Scientist: A serine in one of the target's loops sits in a crowd of nanobody side chains. The target is ribosome-binding factor A from the Terrabacteria group, with this sequence: MSIKTERLANLLVKEISSILMTEIKDEDIKFVTITHLDLSSDLSYAKVYCTVLNDENRDKCIHDLNGAKGFIRSELMKRKLEMRKIPELNFVFDESIDYGNKIEKIIKEIHEND

The starting nanobody is: EVQLVESGGGLVQPGGSLRLSCVGSGRITSNNSLGWYRQAPGQEPEFLARIYPNGITVYADSVKGRFTISRDLAKSTVYLQMDYLKPEDTAVYYCNAYFRSTSEHAWGQGTQVTVSS

Here is the predicted structure of the unmutated complex.
Amino acid sequence: MSIKTERLANLLVKEISSILMTEIKDEDIKFVTITHLDLSSDLSYAKVYCTVLNDENRDKCIHDLNGAKGFIRSELMKRKLEMRKIPELNFVFDESIDYGNKIEKIIKEIHEND
Amino acid sequence: EVQLVESGGGLVQPGGSLRLSCVGSGRITSNNSLGWYRQAPGQEPEFLARIYPNGITVYADSVKGRFTISRDLAKSTVYLQMDYLKPEDTAVYYCNAYFRSTSEHAWGQGTQVTVSS
């Protein structure tokens, strides 16, 4: 990602986070943190990485976010951002934050190889 | 290959502070997200904090406001500043680097933190 595209991606992270906090009432979505965003160089597409605190509802939360992506994109357009166009959005889980038994297995393997 | 080595653990009184360091050999860059986990005896491992290439940080609720993650990329080092430590913070602490391009994690061997009077 270029420096210009990276700056626009960070702007989108800020603005999407604001929309989730202020315009979305769905309780499944309100615990989501947007961690980063991969923006295509032509600005047509954005992969939006997010976390959830309650791992049991991860898939439902991502599904609900993607069901709301048209509304979120429309709210971005109302903000008149300094971008030549607003990308289509795809919300995905940020796998850099893993929980519970998955991490426990990895830690066991670390110590078994000692 | 990336190897991570934690240090700075030890015994500390409740209310005290510690700063953990994690030094990486090789490929810790501005393109990696870096994190800390811990595991107390008899408990599941717990995510604590992560810092992303763009500077965004995420914290577990159990440590928010008390722990601060930071990095020094020139030294290939990630830090965890731990303030107002409690006995329940007693655990082995592990640092982690995440490589987005391969969806892979690298882990350290852990450093013991004990909070006891």
């Amino acid at each position: 990602m270029s420096i210009k595209t990276e700056r626009l991606a960070n702007l989108l992270v800020k603005e999407i986070s604001s929309i989730l906090m202020t315009e979305i009432k769905d309780e499944d979505i309100k615990f989501v943190t947007i961690t980063h965003l991969d923006l295509s160089s032509d600005l047509s597409y954005a992969k939006v990485y997010c976390t959830v605190l309650n791992d049991e509802n991860r898939d439902k939360c991502i599904h609900d976010l993607n069901g709301a992506k048209g509304f979120i994109r429309s709210e971005l357009m109302k903000r008149k951002l300094e971008m030549r166009k607003i990308p289509e959005l795809n919300f995905v889980f940020d796998e850099s934050i893993d929980y519970g038994n998955k991490i426990e297995k990895i830690i066991k393997e670390i110590h078994e190889n000692d | 290959e990336v190897q991570l080595v934690e240090s700075g653990g030890g015994l500390v009184q409740p209310g005290g502070s510690l700063r953990l360091s994690c030094v990486g050999s090789g490929r810790i860059t501005s393109n990696n997200s870096l994190g800390w986990y811990r595991q107390a005896p008899g408990q599941e491992p717990e995510f604590l904090a992560r810092i992303y290439p763009n500077g965004i940080t995420v914290y577990a609720d159990s440590v928010k406001g008390r722990f601060t993650i930071s990095r020094d990329l020139a030294k290939s080092t990630v830090y965890l500043q731990m303030d107002y430590l409690k006995p329940e913070d007693t655990a082995v602490y592990y640092c982690n680097a995440y490589f987005r391009s391969t969806s892979e994690h690298a882990w350290g061997q852990g450093t013991q933190v004990t909070v006891s009077s």

Colleague: That serine is the target's S96. The binder's CDRs meet its loop and the nearby strands, while the framework lies against a target helix. Numbering is sequential along each chain, with no antibody scheme. Every structure and outcome here is predicted, and none is measured.

Scientist: Each trial changes the binder and is compared with the baseline, the best design so far. Do R50Y, Y52F and N54R together strengthen or weaken the complex?

Colleague: They weaken it, in the prediction. In the baseline's CDR2, R50 and Y52 hydrogen-bond to the target's S96, Y52 also bonds to its D94, and N54 only grazes the surface. The variant has no reliable placement, so the loss cannot be traced to one change.

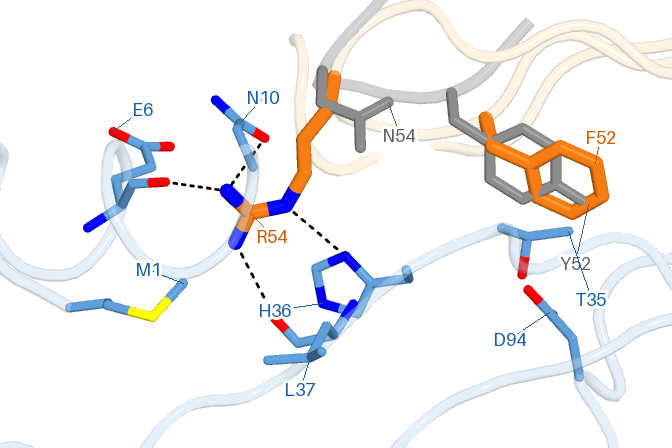
Y52F and N54R near the target's T35, H36 and D94, with old side chains gray, new ones orange and target residues blue. Each close-up shows one of several predicted models, with close polar atoms joined by dashes; some don't hold up in repeat predictions, and the text doesn't count them.

Scientist: Assume R50S, I56D and Y98P are introduced. Is binding predicted to drop?

Colleague: Yes, it is predicted to drop, with no dependable pose. CDR2's I56 rests on the target's T35, and CDR3's Y98 on its E95 and S96. Aspartate replaces a greasy contact with charge, and serine and proline are short, so any of these could contribute.

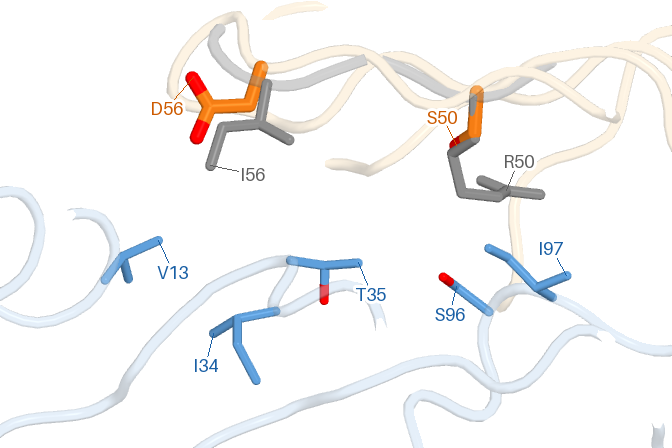
I56D and R50S, laid onto the baseline pose, near the target's T35, S96 and I97.

Scientist: Is the R50N variant a stronger binder than the baseline?

Colleague: Yes, it is predicted to be stronger and becomes the baseline. Arginine bonds to the target's S96 backbone, whereas asparagine lies against its I97. The binder's Y52 and Y37 lose hydrogen bonds, but S33 gains one to the target's S96. A compact side chain may let that loop settle better.

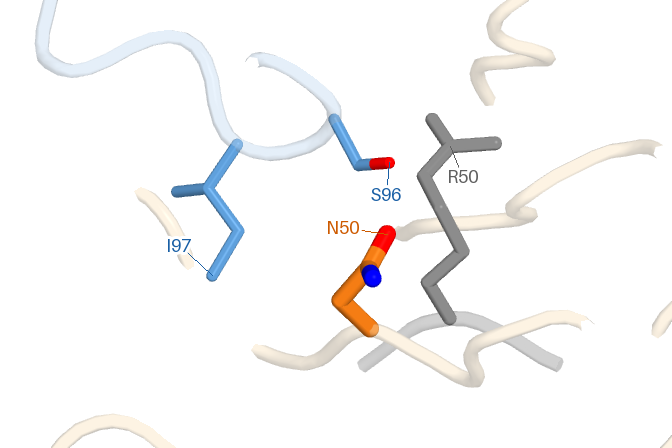
R50N beside the target's S96 and I97.

Scientist: Do S33G, V58I and Y98M strengthen or weaken the complex?

Colleague: They weaken it greatly in the model, leaving no trustworthy pose. Glycine in CDR1 removes the hydroxyl that bonds to the target's S96, methionine removes the ring over that serine, and isoleucine adds bulk in CDR2 against the target's I97. Their effects cannot be separated.

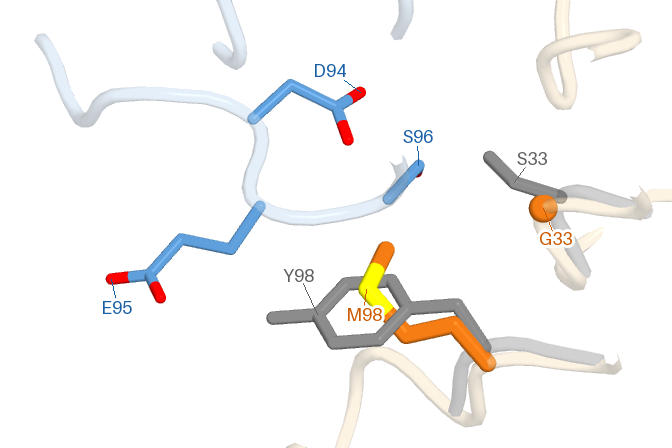
Y98M and S33G, laid onto the baseline pose, near the target's D94, E95 and S96.

Scientist: With N54V, is binding predicted to drop?

Colleague: No, it is predicted to rise, and the change is kept. The baseline asparagine bonds to the backbone of the target's I34 and T35. Valine instead touches the target's V13 and T35, and makes a backbone-to-backbone hydrogen bond with T35. A small branched hydrocarbon seems to suit this spot between helix and strand.

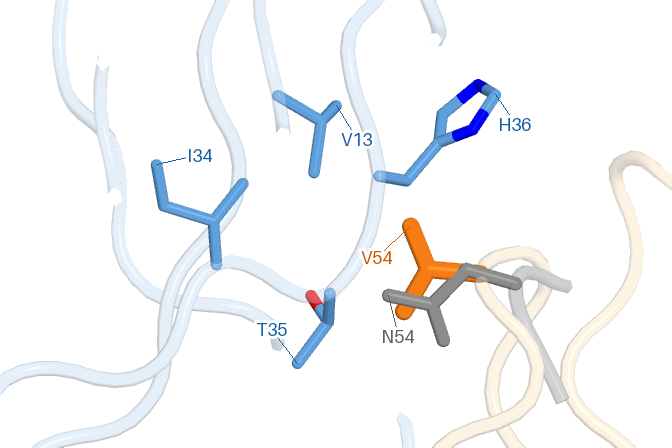
N54V among the target's V13, I34, T35 and H36.

Scientist: Does a variant with V58I, Y98W and R100S bind more strongly?

Colleague: No, it is predicted to be equivalent, so the baseline stays. I58 hardly reaches the target's I97, and W98 covers its S96 but not E95. In CDR3, serine gives up arginine's salt bridge to the target's D94 and bonds to its D38. Gains and losses may cancel.

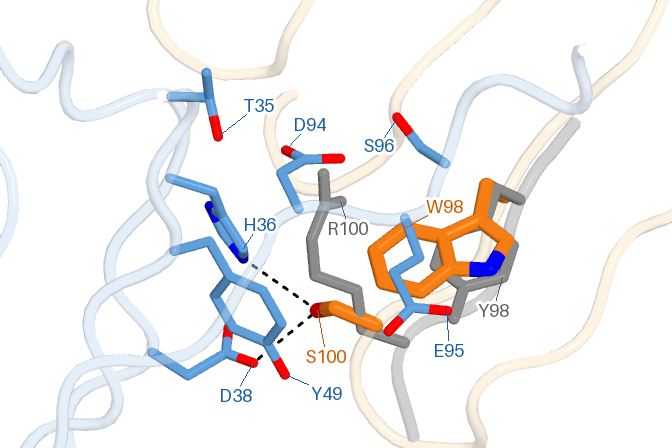
R100S and Y98W near the target's D38, Y49, D94 and S96.

Scientist: Do Y52F, V54I and Y98V strengthen or weaken the complex?

Colleague: The prediction is a much weaker complex, without a credible pose. Y52 spans the target's strands and loop, V54 meets its V13, and Y98 covers its S96. Losing a hydroxyl, adding bulk or removing a ring could each matter.

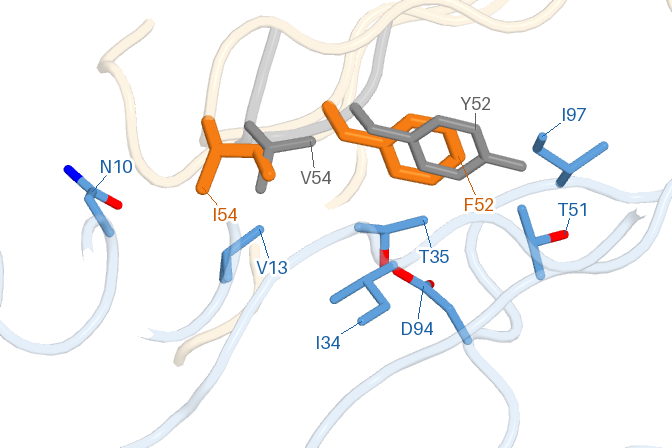
Y52F and V54I near the target's V13, T35, T51 and D94.

Scientist: Suppose I28L is introduced. Is binding expected to drop?

Colleague: No, it is expected to stay level, and the change is not kept. Neither side chain at this CDR1 position makes lasting contact with the target.

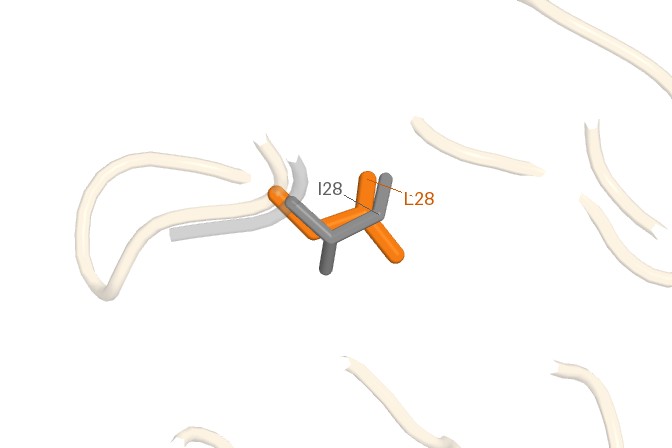
I28L, with no target residue close enough to draw.

Scientist: Is Y52F alone a stronger binder than the baseline?

Colleague: No, it is predicted to be far weaker, with no convincing placement. Tyrosine lies against the target's T35, T51, D94, S96 and I97, and phenylalanine lacks only its hydroxyl. That group may suit these largely polar surroundings, but it makes no hydrogen bond to the target in this baseline, so the contacts don't explain so large a loss.

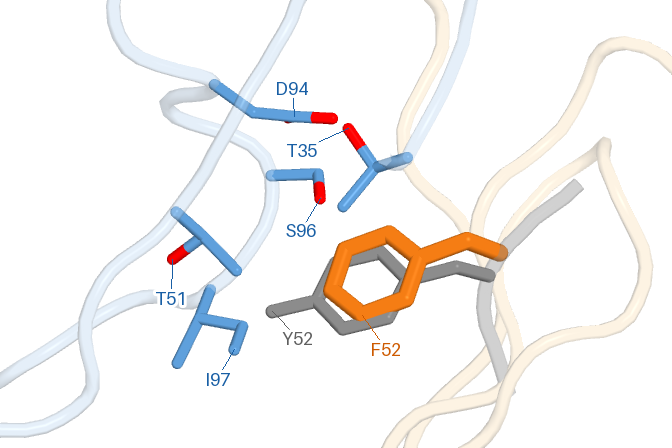
Y52F among the target's T35, T51, D94, S96 and I97.

Scientist: Does P53N strengthen or weaken the complex?

Colleague: It weakens the modelled complex. Both residues touch the target's H36, but the binder's N31 loses contact with H36, and its Q39 with the target's I107. Proline's rigidity may help hold CDR2 in shape.

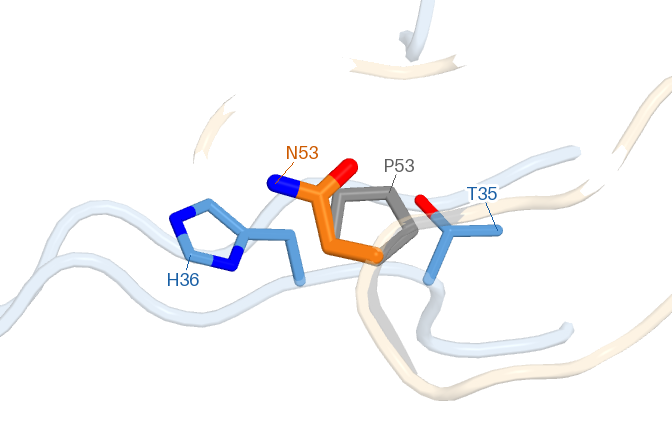
P53N beside the target's T35 and H36.

Scientist: Assume N50E, Y52S and Y98K go in. Is binding predicted to drop?

Colleague: Yes, it is predicted to drop sharply, and no pose is reliable. Both tyrosine rings leave the target's loop, and glutamate brings negative charge beside its I97, in an already acidic stretch. No change is isolated here.

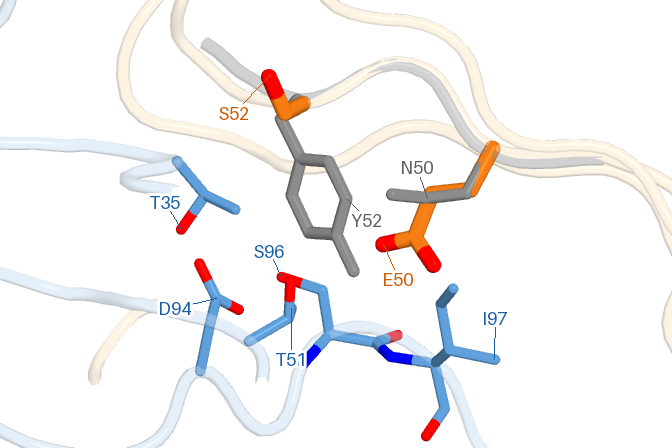
Y52S and N50E, laid onto the baseline pose, near the target's T35, D94, S96 and I97.

Scientist: Is the variant with N32I, V58K and R100Y a stronger binder?

Colleague: Yes, far stronger by prediction, and all three changes enter the baseline. Y100 keeps arginine's contacts with the target's H36 and Y49, and trades the salt bridge to its D94 for packing and a hydrogen bond. K58 touches the target's I97, as valine does, while CDR1 position 32 has no steady contact either way. The binder's N50 also gains a bond to the target's S96. The credit belongs to the set.

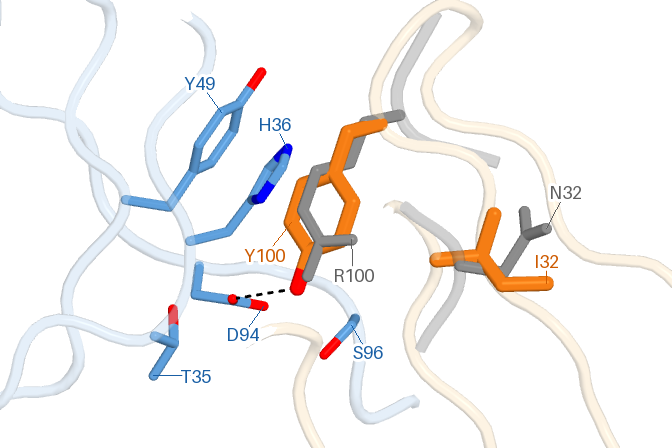
R100Y and N32I, with the target's H36, Y49, D94 and S96.

Scientist: Does Y100N strengthen or weaken the complex?

Colleague: It is predicted to weaken it. Asparagine still touches the target's H36 and Y49 but no longer reaches its D94, and the binder's S33 loses its bond to the target's S96. Tyrosine's length and hydroxyl probably help in this baseline.

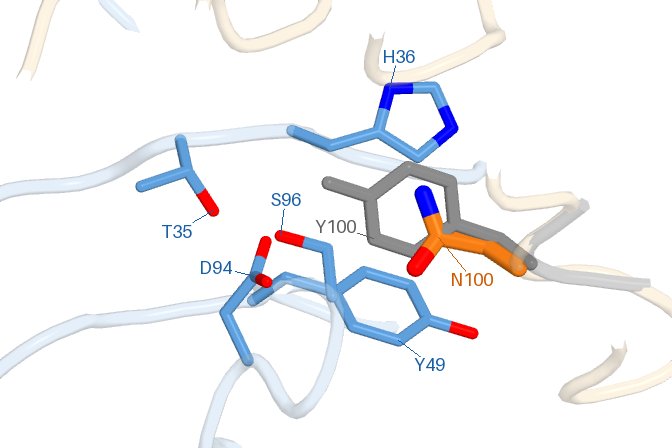
Y100N near the target's H36, Y49 and D94.

Scientist: If Y98L is introduced, is binding predicted to drop?

Colleague: Yes, a drop is predicted. Leucine keeps the target's S96 but loses its E95, and the binder's hydrogen bond to S96 shifts from N50 to Y100. Tryptophan also loses E95 in the earlier, level trial, so a broad ring may matter more than that contact.

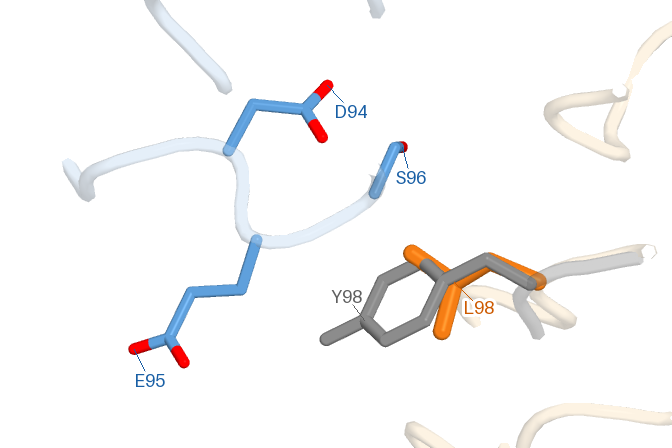
Y98L beside the target's D94, E95 and S96.

Scientist: Is the Y52R variant a stronger binder than the baseline?

Colleague: No, it is computed to be weaker. Arginine forms a salt bridge with the target's D94 and bonds to its S96, but loses tyrosine's contact with its T51, while the binder's S33 lets go of S96. Complementary charge apparently cannot replace tyrosine's fit.

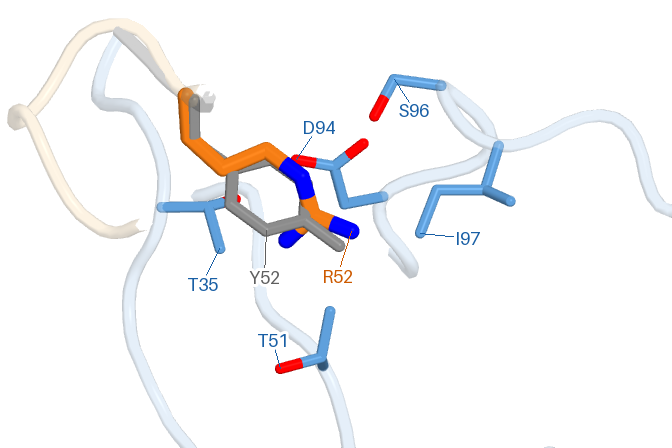
Y52R among the target's T35, T51, D94 and S96.

Scientist: Do N50R, V54L and K58A strengthen or weaken the complex?

Colleague: They weaken it greatly, as modelled. R50 bonds to the target's S96 backbone but leaves its I97, as does the short A58. L54 keeps the target's V13 but loses the backbone bond to its T35, and the framework's Y37 parts from the target's D98. The damage may be shared.

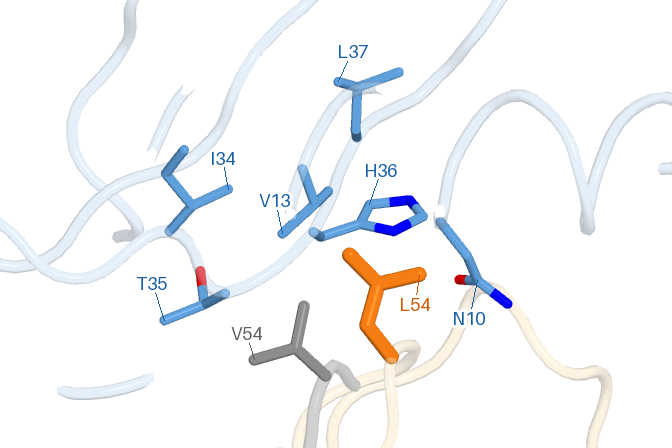
V54L near the target's V13, T35 and H36.

Scientist: Assume N50R, Y52F and V54S are introduced. Is binding predicted to drop?

Colleague: Yes, it is predicted to drop. S54 bonds to the target's I34 and T35 backbone but leaves its V13. F52 holds a pose this time, without touching the target's T51. With R50 back on the target's S96, the binder's Y37 again loses the target's D98, and its E44 nears the target's like-charged E104. None can be blamed alone.

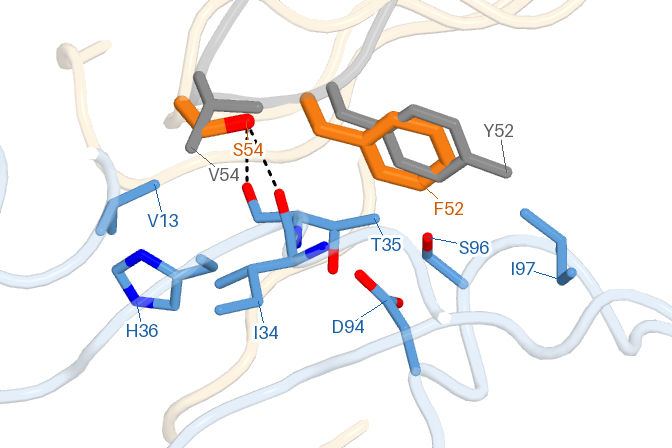
Y52F and V54S near the target's V13, I34, T35 and D94.

Scientist: Which design is best overall?

Colleague: The one carrying N32I, R50N, N54V, V58K and R100Y, with a confident interface and far better predicted binding than the start: EVQLVESGGGLVQPGGSLRLSCVGSGRITSNISLGWYRQAPGQEPEFLANIYPVGITKYADSVKGRFTISRDLAKSTVYLQMDYLKPEDTAVYYCNAYFYSTSEHAWGQGTQVTVSS

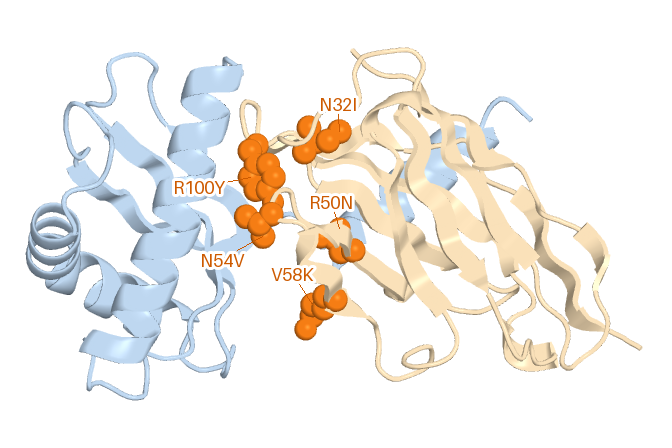
The final complex, with the target pale blue, the binder pale orange and side chains that differ from the start as orange spheres.

Scientist: What does this target want from a binder?

Colleague: Around the target's S96 and I97, the predictions favor small polar side chains at binder positions 33 and 50, and an aromatic ring at 98. They favor tyrosines at 52 and 100, joining the target's strands to its D94, with proline at 53 and a compact valine at 54 against its V13 and T35. The framework's Y37, P45, Y94 and W107 cover the helix bearing the target's I103, I106 and I107, though no trial tests them. I32 and K58 are supported only as part of a set.

The predictions disfavor arginine at binder position 50, every tested replacement of Y52, asparagine at 53 or 100, and leucine at 98. Although the target's loop is acidic, a fitting shape seems to count for more than an added salt bridge.